Minibinder variants against a bacterial HepT-like domain-containing protein

The starting design is a 67-residue helical minibinder that lays its first and third helices, along with one loop, against a mostly helical surface of a bacterial HepT-like domain-containing protein.

Starting design: SRMFYELFRVNEELVHNLVSEAEARRRYAELVRKYPEYAGFLNDVAEQVEAHVRGKNAIREARERGQ

Target (possibly a single domain of the protein): MKKEPLAILLGYFTNQTEIMEKILQEVKATKPSAREKVSHLAYLLHNLYCALEDLFQEIAKTFENRIEDLSKYHRELLKRMQLDVPGIRPRVLSKESYLILDELRGFRHIFRHSYDYELAPDRVKSLKQKILTNWRYIERDLDIFIDFLQGAMKD

The binder's helix 1 sits by the target's Y43 and the loop around R112. Helix 3 runs from the target's H40 past I23 and I19 to the acidic D54 and E58. All structures and effects on binding here come from a prediction model, so they are plausible estimates and not measurements. Each round mutates the best design so far, called the template.

Round 1 makes F8H in helix 1, where the phenylalanine rests against the target's R112 and Y115. The mutation is predicted to improve binding and enters the template. H8 still touches Y115 and now packs against and hydrogen-bonds to the target's Y43, although the binder's E12 loses its salt bridge to R112. A ring that can also make a polar contact probably suits the neighbouring tyrosine.

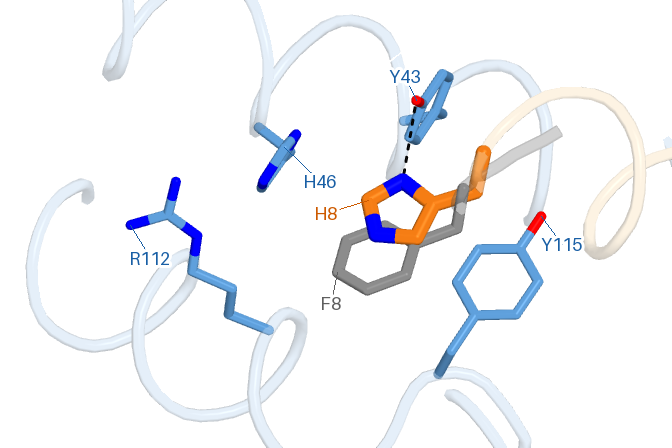
F8H, with the old side chain in gray, the new one in orange, and the target's Y43, H46, R112 and Y115 in blue. Throughout, dashed lines are the polar contacts of just the one model drawn; the description keeps to bonds found in a majority of the models.

Round 2 combines Q48Y and R63E in helix 3. In the template, Q48 touches the target's I23 and hydrogen-bonds to E26, while R63 forms a salt bridge with the target's E58 and contacts K61 and T62. The pair is predicted to impair binding severely and is dropped. The complex cannot be modelled reliably, so there are no new contacts to read. Glutamate may repel E58, or tyrosine may fit poorly, but the two effects cannot be separated.

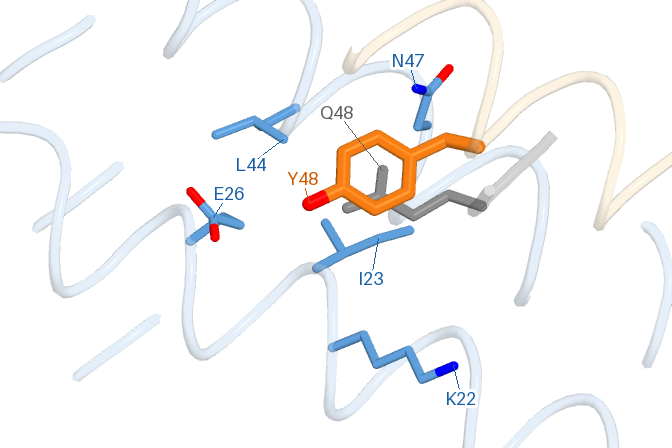
Q48Y with the target's K22, I23, E26, L44 and N47.

Round 3 tries F4Y, adding a hydroxyl to a ring that lies against the target's S39, H40, Y43 and Y115. Predicted binding is greatly impaired, and the template keeps F4. Again the binder has no dependable placement. One possibility is that the site lacks room or a hydrogen-bond partner for the hydroxyl.

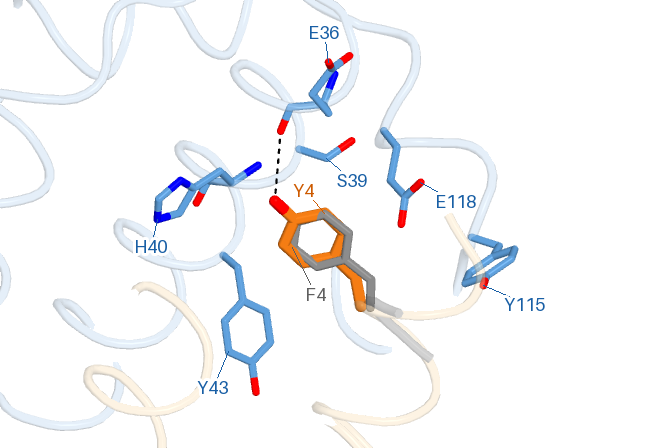
F4Y near the target's S39, H40, Y43 and Y115.

In round 4, H52R replaces a histidine that hydrogen-bonds to the target's Q16 and D54 and touches A51. A large improvement in binding is predicted, and R52 is carried forward. It forms a salt bridge with D54 and lies along the target's I19, C50 and A51. Elsewhere, the binder's Q48 gains a hydrogen bond to the target's N47, and its E47 loses a salt bridge to K22. Arginine likely fits because its long stem covers nonpolar surface while its charged tip meets the acid.

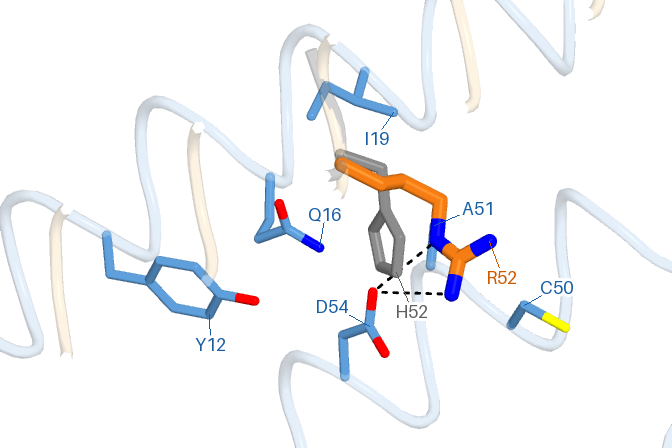
H52R among the target's Q16, I19, C50, A51 and D54.

Round 5 pairs R52K with K56R, exchanging two basic residues that both contact the target's D54. This is predicted to impair binding, so neither is kept. K52 retains the salt bridge but leaves the target's I19 and C50, and R56 only grazes its Y12 and E58. The lost packing suggests that charge alone is not enough at position 52, though either mutation could be responsible.

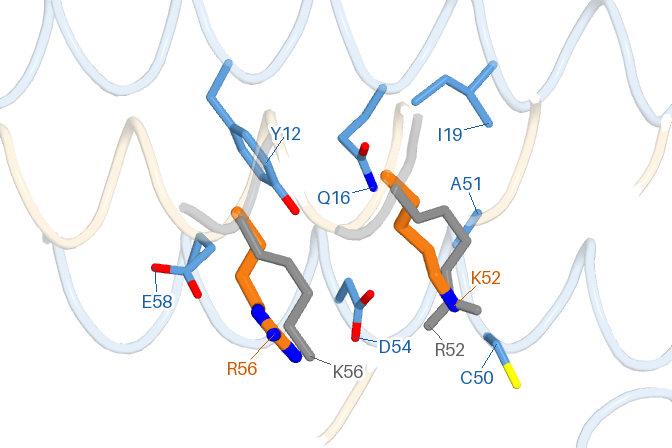
R52K and K56R with the target's Y12, I19, C50, D54 and E58.

Round 6 introduces D44P and Q48F. The binder's D44 sits against the like-charged E26 of the target, and Q48 contacts the target's I23 and N47. Together the mutations are predicted to impair binding, and the template stands. P44 makes only marginal contact with the target's H40, whereas F48 spreads over its K22, I23, E26 and L44. Proline lacks a backbone hydrogen-bond donor and may disturb helix 3 enough to outweigh that packing.

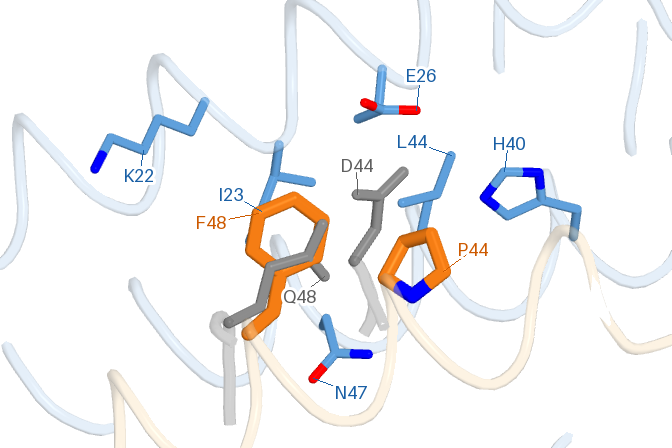
D44P and Q48F with the target's K22, I23, E26, H40 and L44.

Round 7 makes Y38H in the binder's loop, where the tyrosine leans on the target's H40. Binding is predicted to improve, and the template takes the histidine. H38 hydrogen-bonds to H40 and packs against the target's E36. The shorter side chain seems to put a polar group at a better distance from H40.

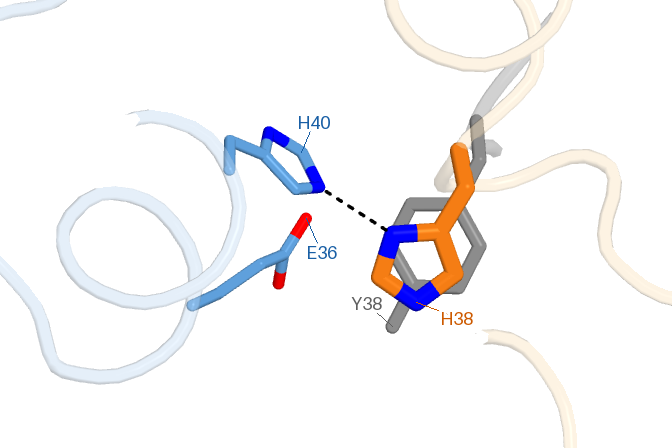
Y38H beside the target's E36 and H40.

Round 8 changes that same neighbour of the target's E36 and H40 with H38D. Predicted binding is about the same, and H38 stays. Aspartate preserves the hydrogen bond to H40 while bringing a negative charge close to E36, which suggests that a polar contact matters more here than a ring.

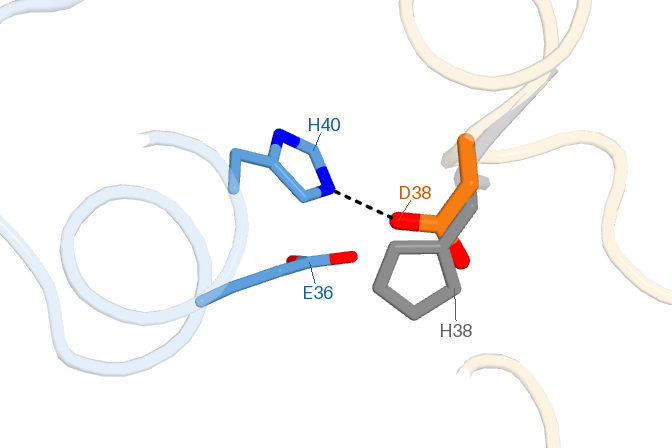
H38D beside the target's E36 and H40.

Round 9 joins H38N to F41L. Both original residues contact the target's H40, with H38 also reaching E36 and F41 reaching Y43. The combination is predicted to impair binding and is set aside. N38 loses the hydrogen bond and hardly meets E36, while L41 touches the target's S39 and H40 but no longer Y43. The binder's F4 also slips off H40. Any of these losses could contribute.

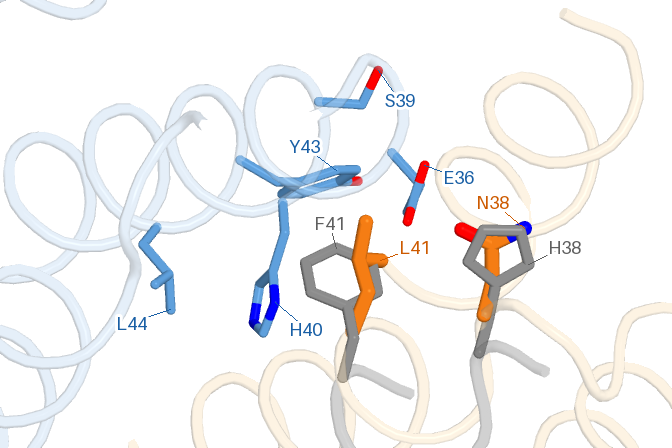
H38N and F41L with the target's E36, S39, H40 and Y43.

Round 10 combines F4L with Q48F. At this point F4 touches the target's S39, H40 and Y43, and Q48 touches its I23 and hydrogen-bonds to N47. The two are predicted to improve binding, and both join the template. L4 keeps S39 and Y43 and trades H40 for the target's F111. F48 gives up the hydrogen bond but covers the target's K22, I23, E26 and L44, and the binder's F41 also reaches L44. Broader nonpolar contact is the likely reason, though neither mutation is tested alone. Since F48 is accommodated here, D44P becomes the more probable culprit in round 6.

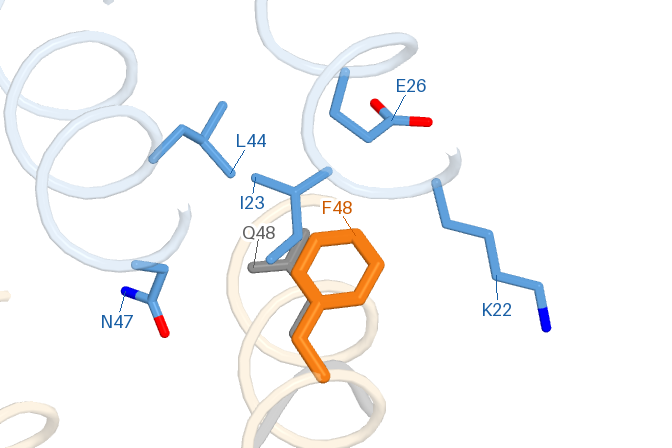
Q48F with the target's K22, I23, E26, L44 and N47.

Round 11 tests A51S, at an alanine facing the target's I19. No real change in binding is predicted, and alanine is retained. Serine touches the same isoleucine, and its hydroxyl apparently finds no partner on the target.

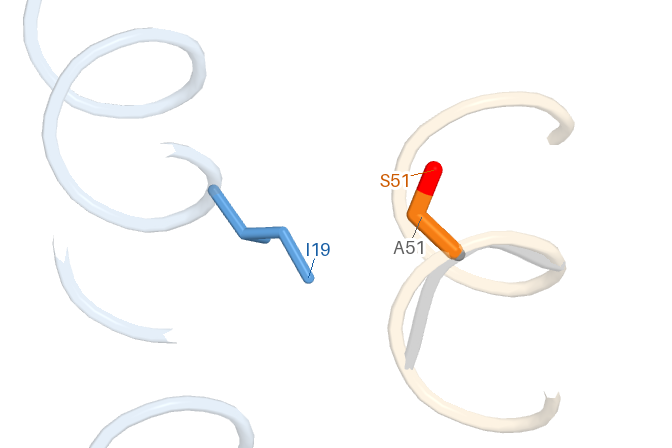
A51S next to the target's I19.

In round 12, G66K adds a side chain near the end of helix 3, where glycine just brushes the target's E4. Predicted binding holds level, so the template is unchanged. Lysine packs against E4 without forming a salt bridge, perhaps too far out on the rim to matter.

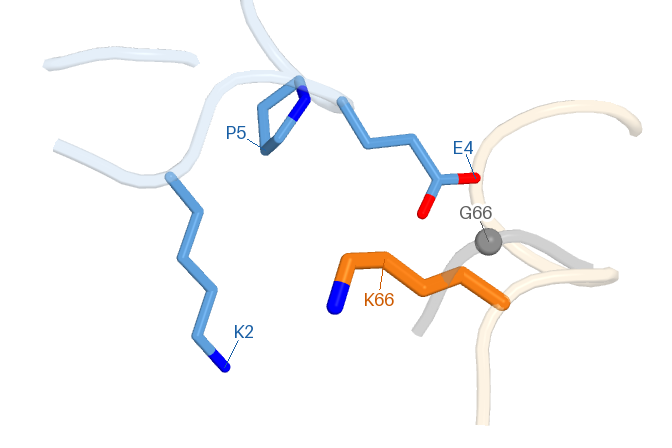
G66K near the target's K2, E4 and P5.

Round 13 makes L4M and L7I. Both leucines rest on the target's Y43, and L4 also meets S39 and F111. The pair is predicted to leave binding much as it is and is not adopted. M4 loses F111 and I7 draws back from Y43, which suggests some tolerance for different aliphatic side chains here.

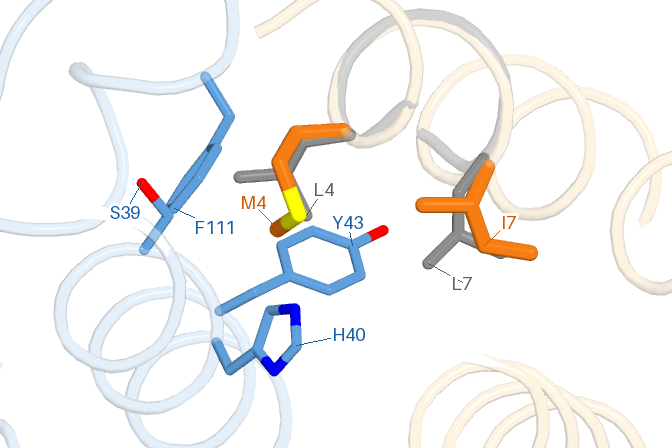
L4M and L7I with the target's S39, H40, Y43 and F111.

Round 14 tries I59M, where the isoleucine nestles against the target's I8, L9, Y12 and E58. The predicted effect on binding is negligible, and I59 remains. Methionine reaches the same residues, although the binder's F48 loses contact with the target's L44. Either nonpolar side chain appears able to cover this patch.

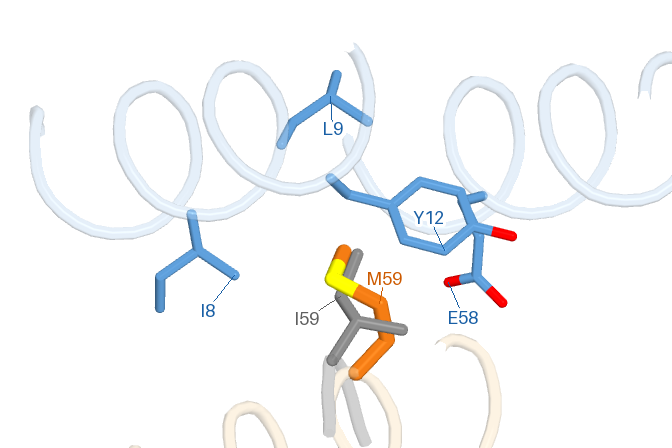
I59M among the target's I8, L9, Y12 and E58.

Round 15 makes F41Y, at a ring lying on the target's H40, Y43 and L44. Binding is expected to stay about level, and the template keeps F41. Tyrosine hydrogen-bonds to the backbone of H40 and still touches L44, but leaves Y43. The binder's H38 switches its hydrogen bond from H40 to the target's E36. These and other nearby gains and losses may cancel.

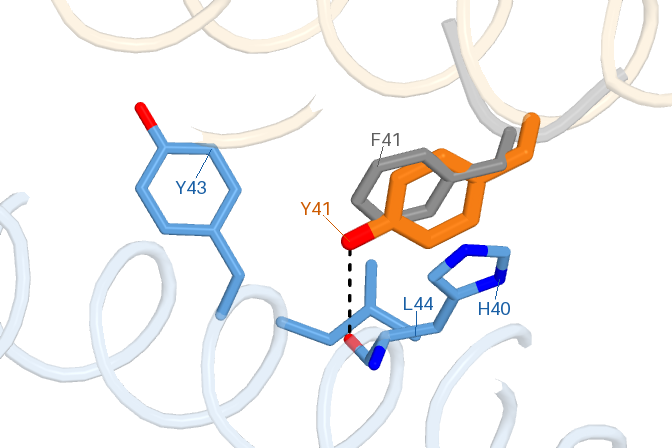
F41Y with the target's H40, Y43 and L44.

Round 16 applies R63A to the arginine that forms a salt bridge with the target's E58, hydrogen-bonds to T62 and lies near the like-charged K61. Predicted binding scarcely changes, and R63 stays. Alanine loses all of this and only skims the target's I8, so the contacts do not readily explain the result. Exposure to water and repulsion from K61 may offset what arginine offers.

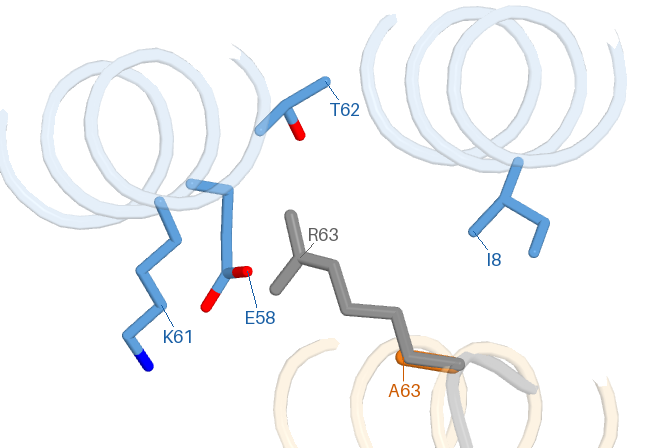
R63A with the target's I8, E58, K61 and T62.

The best design overall is the template from round 10, carrying F4L, F8H, Y38H, Q48F and H52R. It is predicted to bind far better than the starting design.

Final design: SRMLYELHRVNEELVHNLVSEAEARRRYAELVRKYPEHAGFLNDVAEFVEARVRGKNAIREARERGQ

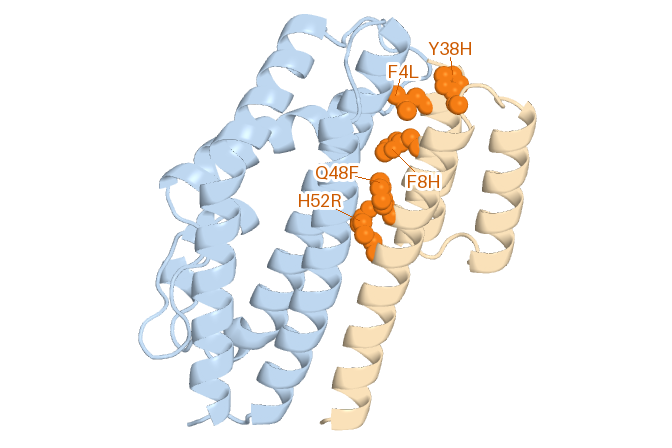
The whole final complex, with the target in pale blue, the binder in pale orange and the side chains that differ from the start as orange spheres.

Against this target, the predictions most strongly favor arginine at binder position 52, where it pairs with the target's D54 and covers I19, C50 and A51. Around the target's Y43, they favor a hydrogen-bonding histidine at binder position 8, supported by aliphatic side chains at 4 and 7 and an aromatic ring at 41. Position 38 does best with a compact polar residue that hydrogen-bonds to the target's H40, as histidine and aspartate do. Phenylalanine at 48, over the target's I23 and L44, is favored together with leucine at 4, and either isoleucine or methionine serves at 59.

The predictions are largely indifferent to serine at binder position 51, alanine at 63 and lysine at 66. They argue strongly against tyrosine at 4 and the pairing of Q48Y with R63E. They also disfavor R52K with K56R, H38N with F41L and, probably, proline at 44 within helix 3.